# Substitutions in a minibinder against ribosomal protein bS6

The target is bacterial small ribosomal subunit protein bS6.

Target sequence: MRRYETIFIVRPNIAEDEIEAITGKATATIEGDGGIIFRINNWGLKKLAYLIKKESQGYYVYVDYAGVPASVAEIERIFRIDDRVLKYLTVKLSDSCDPEKVKEQLANAEPEAVPDDENIEDEESETANEE

Starting binder sequence: QDEYEEYYKKYAGKYPDEKYDKEYSRLSLEELKEKLGLSLYQIEQIKKELSINFISGGEPEIIFNYKNYDVRANIYFNEDDGLFRIVAYVRKLQ

Co-folded model of the target and the binder:
Amino acid sequence: MRRYETIFIVRPNIAEDEIEAITGKATATIEGDGGIIFRINNWGLKKLAYLIKKESQGYYVYVDYAGVPASVAEIERIFRIDDRVLKYLTVKLSDSCDPEKVKEQLANAEPEAVPDDENIEDEESETANEE
Amino acid sequence: QDEYEEYYKKYAGKYPDEKYDKEYSRLSLEELKEKLGLSLYQIEQIKKELSINFISGGEPEIIFNYKNYDVRANIYFNEDDGLFRIVAYVRKLQ
Repeated sequence: MRRYETIFIVRPNIAEDEIEAITGKATATIEGDGGIIFRINNWGLKKLAYLIKKESQGYYVYVDYAGVPASVAEIERIFRIDDRVLKYLTVKLSDSCDPEKVKEQLANAEPEAVPDDENIEDEESETANEE
Repeated sequence: QDEYEEYYKKYAGKYPDEKYDKEYSRLSLEELKEKLGLSLYQIEQIKKELSINFISGGEPEIIFNYKNYDVRANIYFNEDDGLFRIVAYVRKLQ
């Protein structure tokens, strides 16, 4: 199986239980094809750089999983036809994924305090806003 | 109107190597983490910010310095499977 991350953006006025239902359709598709969900993170409401379907904000959901290409195509089709979904993006992280090794890596990841003030954030802010 | 597909077509078939000279080394995010001694949290923040910028209509690149390295993290479209990839380009500062 391959390793993927999918991010999708939901309209800002959609109730949390509806967001969970949209997410559940995607995860059920992945798991139904023999895939494994590693993480689901609700990144929350954020401003958009441009209007998307007349919205200036959206609710971001992140899904980290192992799966097959057919599952990716189907979840993107589901998102494409759902008017509540503003946009989606899938990144392929690797061509080959051992789900047990990934689970070990995530379980062994210590919730270490992030070092204060790495320079990364200042540069990212400037780059993101230039248009 | 399908602005989503038109946006992705701009990046179709482009591989970031063509933007950088020989001074940069191409690394996966895992290789970047090991080379620069980044935490998992820092790598996740790079991925998150790059992906959020791109999906919201922003640039597919973030540029920063870390320790004595110039880092260019990029997201690009792979035509073979119609999906995106993340790669880093790293150069040691003088």

Every structure and binding outcome described here is computed rather than measured.

## Ile75Leu/Arg85Leu/Ile86Ala

In the binder's strands, Ile75 grazes target Leu89 and Val91, Arg85 lies against the similarly charged target Lys92, and Ile86 rests on target Val91. Ile75Leu/Arg85Leu/Ile86Ala seems to diminish predicted affinity sharply, so the starting design remains the running best. Leu75 and Leu85 meet target Val91 and Lys92 respectively, but Ala86 hardly reaches either. Lost bulk at position 86 may contribute, though the three effects cannot be separated.

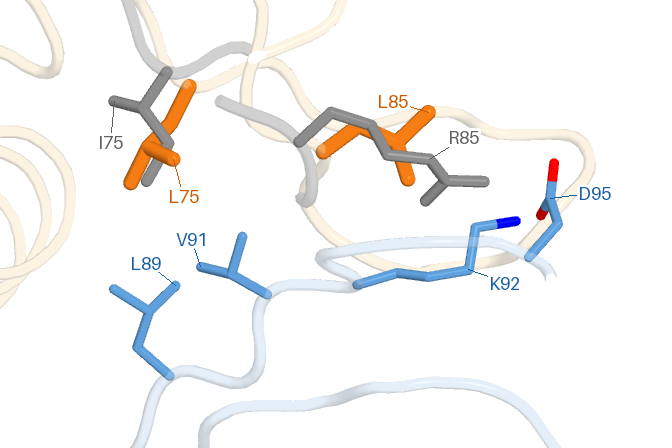
Arg85Leu and Ile75Leu near target Leu89, Val91, Lys92 and Asp95, with old side chains gray, new ones orange and target residues blue. Here and below, any dashes link polar atoms that lie close in one sampled model; the text goes by what most predictions agree on, which may be fewer bonds.

## Ile46Thr

Ile46, in the binder's fourth helix, has no consistent contact with the target. For this binder, Ile46Thr is predicted to hinder binding severely, and it is dropped. The candidate cannot be placed reliably on the target. Interface contacts do not explain this, although a smaller, polar side chain might unsettle the binder's own fold.

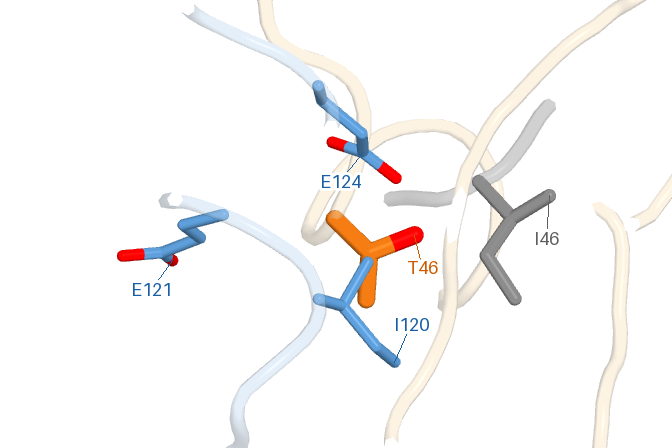
Ile46Thr, overlaid on the earlier design's pose, with target Ile120, Glu121 and Glu124.

## Gln42Tyr

Gln42, in the same helix, only brushes target Glu118. In simulations of the complex, the Gln42Tyr variant is predicted to bind about as favorably as the running best and is not kept. Tyr42 finds no lasting partner, while the binder shifts and its Tyr41 meets target Glu112. The glutamine's faint contact appears dispensable.

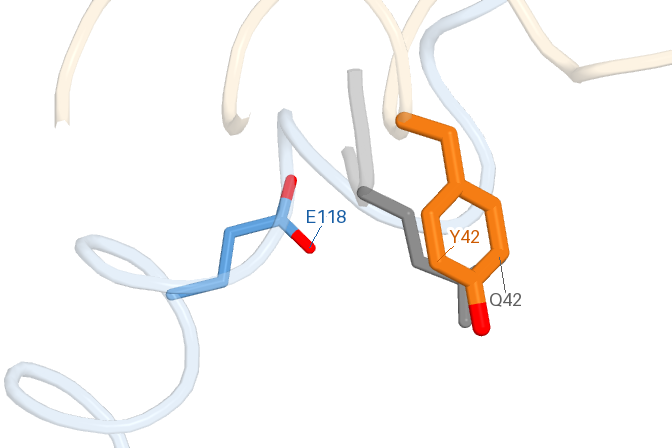
Gln42Tyr with target Glu118.

## Ser51Gly/Ser56Gly/Arg85Glu

In the binder's fourth helix, Ser51 lightly contacts target Ile7 and Leu89, and Ser56 shares a backbone hydrogen bond with target Ala49. Binder Arg85 sits against target Lys92. Ser51Gly/Ser56Gly/Arg85Glu seems to diminish predicted affinity and is set aside.

Glu85 forms a salt bridge with target Lys92, but the binder moves, the hydrogen bond at position 56 disappears, and binder Tyr4 leaves target Tyr88. The flexible glycines may loosen the helix, and removing the arginine may carry its own cost.

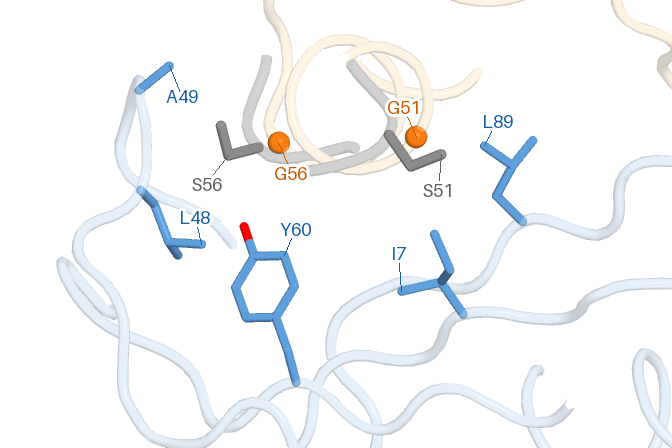
Ser56Gly and Ser51Gly with target Ile7, Leu48, Ala49, Tyr60 and Leu89.

## Glu44Ala/Ser51Gly/Ile55Thr

Along the same helix, Glu44 forms a salt bridge with target Arg39, Ser51 skims target Ile7 and Leu89, and Ile55 nestles among target Ile7, Ile9, Lys87, Tyr88 and Leu89. For this binder, Glu44Ala/Ser51Gly/Ile55Thr is expected to hinder binding greatly, and it is discarded. No dependable arrangement of the complex emerges. Lost charge pairing, a floppier helix or added polarity in a hydrophobic patch could each be responsible.

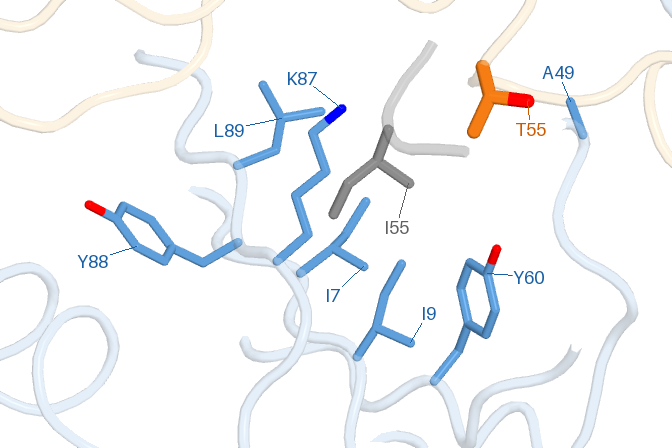
Ile55Thr, overlaid on the earlier design's pose, with target Ile7, Ile9, Lys87, Tyr88 and Leu89.

## Glu44Pro

Binder Glu44 pairs with target Arg39 but also lies near the negative charge of target Glu5. The Glu44Pro variant is predicted to bind far less favorably than the running best and is rejected. Its position on the target is uncertain. Proline cannot make the salt bridge and lacks the backbone amide hydrogen that a helix uses, so both probably suffer.

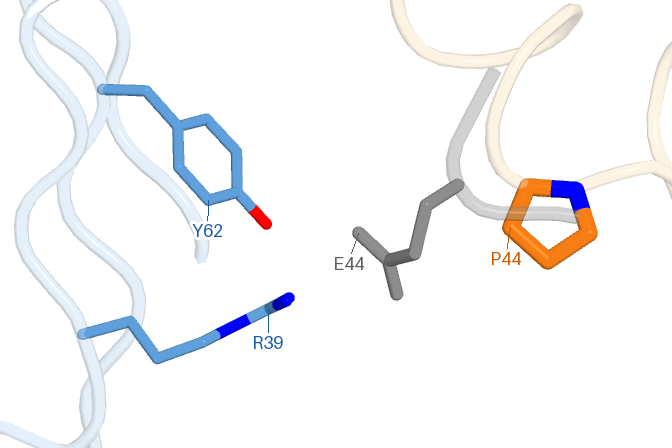
Glu44Pro with target Arg39 and Tyr62.

## Arg85Asp

Arg85, in the binder's fourth strand, touches target Lys92 although both are positive. Arg85Asp seems to diminish computed affinity and is not retained. Asp85 still touches that lysine, but the binder shifts, its Asp81 pairing with target Arg2 and its Leu83 leaving target Thr90. Arginine's reach may matter more here than relief from charge repulsion.

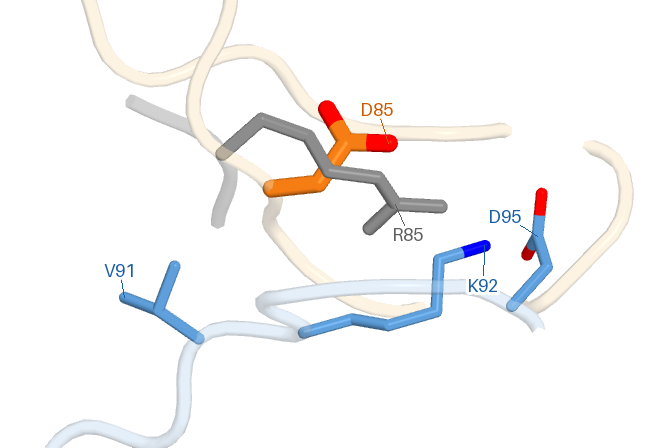
Arg85Asp with target Val91, Lys92 and Asp95.

## Gln42Asn

This substitution shortens binder Gln42, which makes only glancing contact with target Glu118. For this binder, Gln42Asn is predicted to hinder binding badly, and glutamine stays. The modelled complex has no trustworthy geometry. Contacts offer no explanation, since tyrosine gives up the same contact harmlessly, but asparagine's low helix propensity is a possible cause.

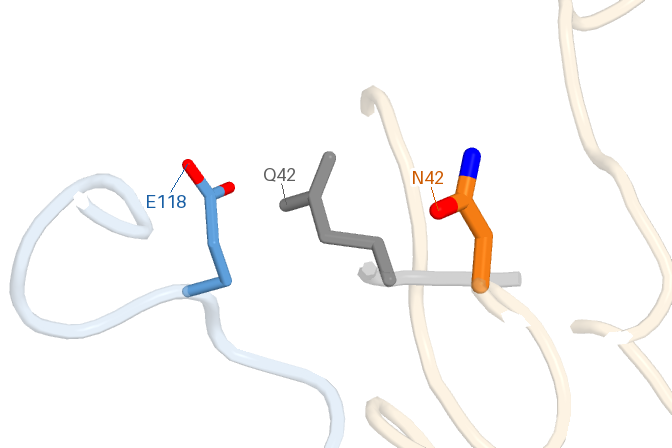
Gln42Asn, overlaid on the earlier design's pose, with target Glu118.

## Ile55Asp

Binder Ile55 occupies the largely hydrophobic patch formed by target Ile7, Ile9, Lys87, Tyr88 and Leu89. From simulations of the complex, the Ile55Asp variant is expected to bind much less favorably than the running best and is dropped. The candidate finds no convincing place on the target, probably because burying a carboxylate among nonpolar side chains strips away its water with little in return.

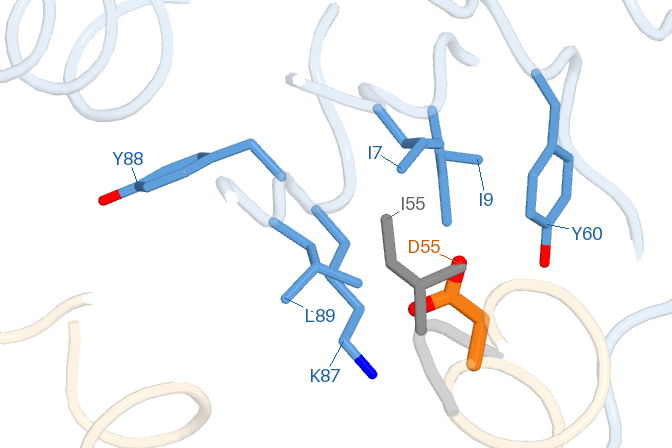
Ile55Asp with target Ile7, Ile9, Tyr60, Lys87, Tyr88 and Leu89.

## Ser51Ala/Glu59Arg/Glu61Gly

Binder Ser51 just reaches target Ile7 and Leu89, while binder Glu59, in a loop, and Glu61, in the second strand, have no regular target partners. Ser51Ala/Glu59Arg/Glu61Gly seems to leave predicted affinity intact and is not carried forward.

Ala51 settles against target Ile7, and the other two positions stay unengaged. Binder Tyr41 gains contact with target Glu112, but binder Asp81 loses its salt bridge to target Lys92, so gains and losses may cancel.

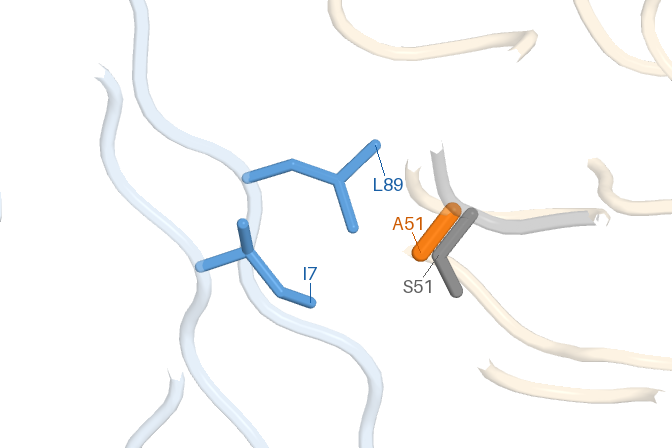
Ser51Ala with target Ile7 and Leu89.

## Glu44Phe

An aromatic ring replaces binder Glu44, the salt-bridge partner of target Arg39. For this binder, Glu44Phe is computed to hinder binding severely, and it is discarded. No well-defined complex results. A likely reason is that phenylalanine removes a polar interaction and has no hydrogen-bonding group with which to replace it.

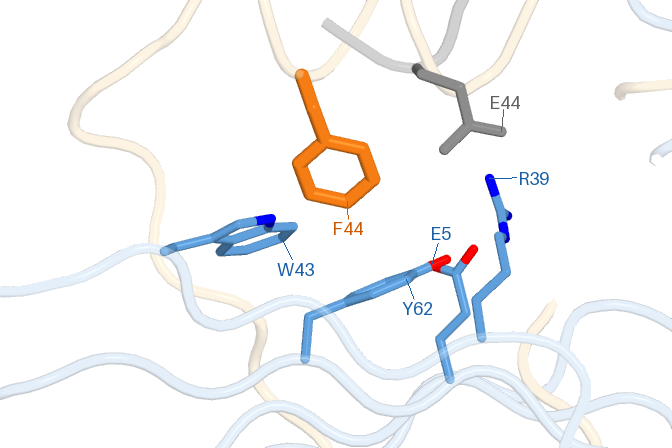
Glu44Phe, overlaid on the earlier design's pose, with target Glu5, Arg39, Trp43 and Tyr62.

## Glu44Tyr

This candidate again replaces binder Glu44, which is attracted to target Arg39 and repelled by target Glu5. In simulations, the Glu44Tyr variant is predicted to bind more favorably than the running best and takes its place.

Tyr44 lies against target Arg39, Trp43 and Tyr62 and hydrogen-bonds to target Asn41 and Trp43. Binder Ser51 also closes in on target Ile7. Because phenylalanine differs only in lacking the hydroxyl, the hydrogen bonds are probably what allows a ring to sit here. Removing the repulsion cannot be the whole explanation, as phenylalanine and proline remove it too.

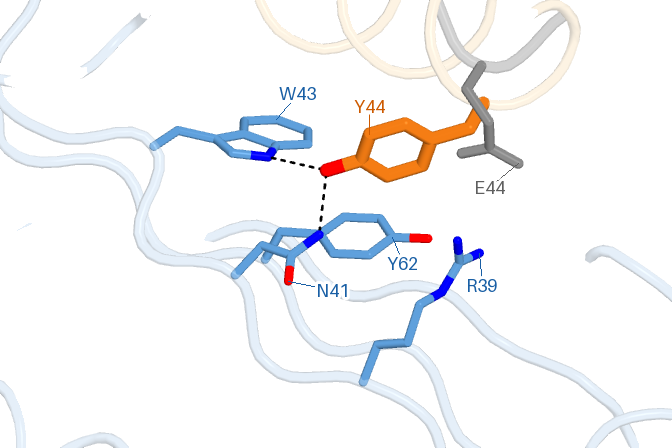
Glu44Tyr with target Arg39, Asn41, Trp43 and Tyr62.

## Arg85Lys

In the new running best, binder Arg85 rests against target Lys92 and forms a salt bridge with target Asp95. Arg85Lys seems to diminish modelled affinity drastically, so arginine stays. The candidate's placement is unreliable despite the conserved charge. This suggests that the site depends on arginine's length or its broad, hydrogen-bonding guanidinium group.

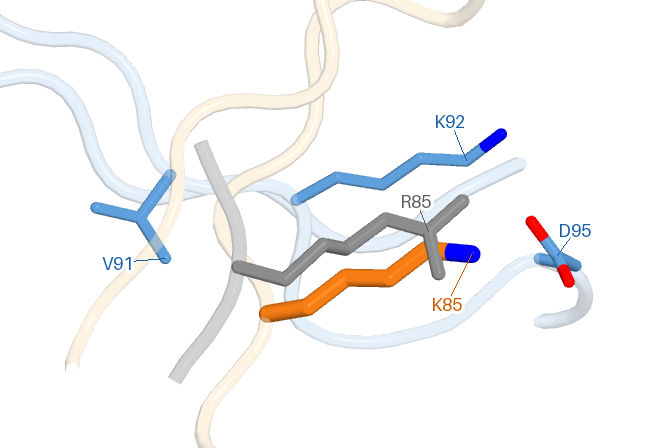
Arg85Lys, overlaid on the earlier design's pose, with target Val91, Lys92 and Asp95.

## Gly57Ser/Asp70Glu/Leu83Thr

Gly57, in the binder's fourth helix, grazes target Ala49 and Tyr50. Asp70, in its third strand, has no stable target contact, and Leu83, in its fourth, touches target Tyr4, Thr90 and Lys92. For this binder, Gly57Ser/Asp70Glu/Leu83Thr is predicted to help binding, and all three join Glu44Tyr in the running best.

Ser57 and Glu70 engage the target no more than their predecessors, and Thr83 keeps only target Lys92. Elsewhere, binder Ile55 gains a backbone hydrogen bond to target Lys87. Serine may stiffen the helix and threonine may suit the strand, but the local contacts do not explain the gain, and no single substitution can be credited.

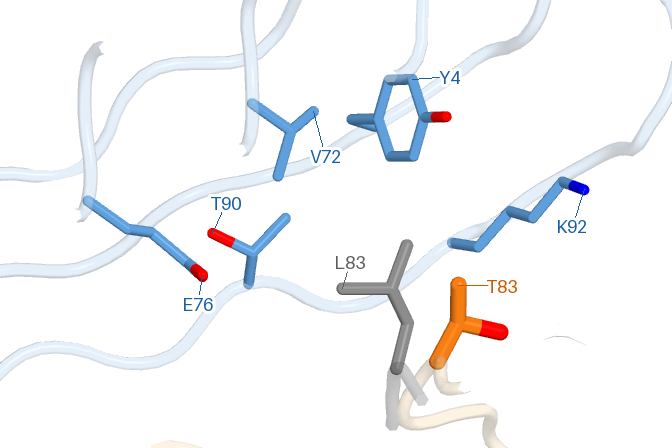
Leu83Thr with target Tyr4, Val72, Glu76, Thr90 and Lys92.

## Ile55Phe/Phe84Tyr/Arg85Asp

Binder Ile55 now contacts target Ile9, Lys87, Tyr88 and Leu89. Binder Phe84 covers target Leu89 and Val91 and shares a backbone hydrogen bond with target Lys92, while binder Arg85 pairs with target Asp95. The Ile55Phe/Phe84Tyr/Arg85Asp variant is predicted to bind less favorably than the running best and is rejected.

Phe55 additionally reaches target Ile7 and Tyr60, and Tyr84 adds target Thr90. However, the binder shifts, losing the salt bridge to target Asp95, the backbone hydrogen bond to target Lys87 and the contact between its Tyr4 and target Tyr88. Arg85Asp is unfavorable alone in the starting design and may be the cause here, leaving the value of the aromatic substitutions unresolved.

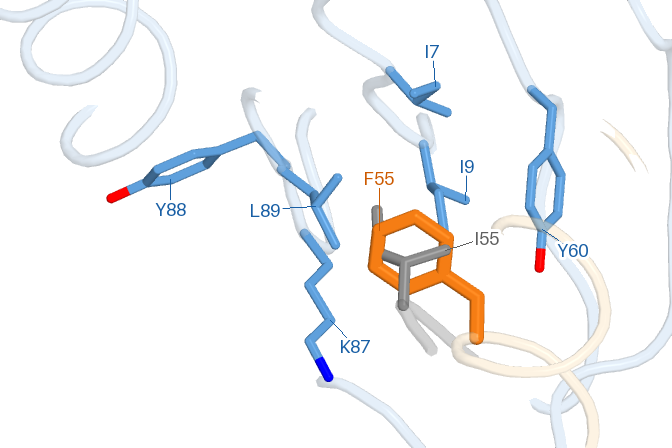
Ile55Phe with target Ile7, Ile9, Tyr60, Lys87, Tyr88 and Leu89.

## Gln45Glu

Gln45, in the binder's fourth helix, makes no persistent target contact. Gln45Glu seems to leave predicted affinity intact, and the running best is unchanged. Glu45 is equally unengaged, which probably explains why the added charge is tolerated. Binder Tyr4 gains a hydrogen bond to the backbone of target Leu89, without evident benefit.

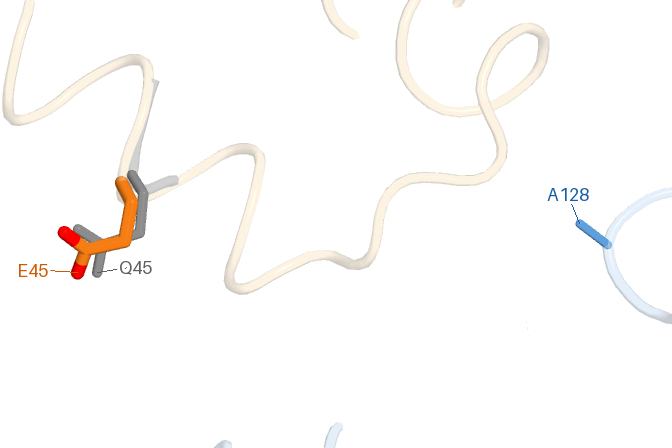
Gln45Glu with target Ala128.

## Ser56Asn

In the running best, helical Ser56 makes only faint contact with target Ala49, Tyr50 and Tyr60. For this binder, Ser56Asn is expected to be roughly binding-neutral, and it is not adopted. Asn56 leans on target Leu48 and Ala49 and hydrogen-bonds to the latter's backbone. The cost of placing asparagine in a helix may offset these contacts.

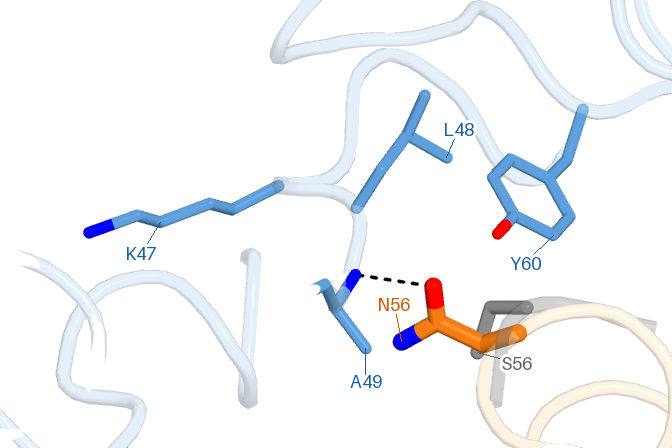
Ser56Asn with target Lys47, Leu48, Ala49 and Tyr60.

## Glu44Tyr/Gly57Ser/Asp70Glu/Leu83Thr

The best design overall carries these four substitutions. It is predicted to bind far more favorably than the starting design, and its interface is modelled with confidence.

Final binder sequence: QDEYEEYYKKYAGKYPDEKYDKEYSRLSLEELKEKLGLSLYQIYQIKKELSINFISSGEPEIIFNYKNYEVRANIYFNEDDGTFRIVAYVRKLQ

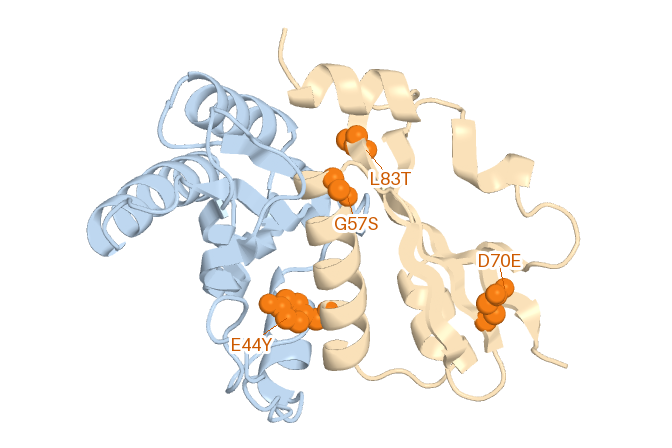
The whole final complex, with the target pale blue, the binder pale orange and the side chains of Glu44Tyr/Gly57Ser/Asp70Glu/Leu83Thr as orange spheres.

## What the predictions favor

The predictions favor a binder that sets a helix and a strand against the target's strands. On the helix, position 44 does best with tyrosine, which combines a ring against target Trp43 and Tyr62 with hydrogen bonds to target Asn41 and Trp43. Position 55 calls for a hydrophobic side chain such as isoleucine against target Ile9, Tyr88 and Leu89. Binder Ile52 and Phe54 extend the nonpolar surface, binder Lys47 pairs with target Glu5, and binder Tyr4 and Tyr7 reach target Tyr88 and Lys87 from another helix, though none of these is varied.

On the strand, the favored arrangement has Phe84 and Ile86 covering the patch at target Leu89 and Val91, with a backbone hydrogen bond to target Lys92. Position 85 prefers arginine, which can pair with target Asp95. Every candidate that replaces it fares worse, even with lysine. Binder Ser57, Glu70 and Thr83 are supported only as a group.

The predictions argue against giving the binder aspartate at position 55, proline or phenylalanine at 44, or an acid at 85 merely to complement target Lys92. Positions with little target contact also need care: Gln42Tyr and Gln45Glu are tolerated, but Gln42Asn and Ile46Thr are both predicted to weaken binding greatly.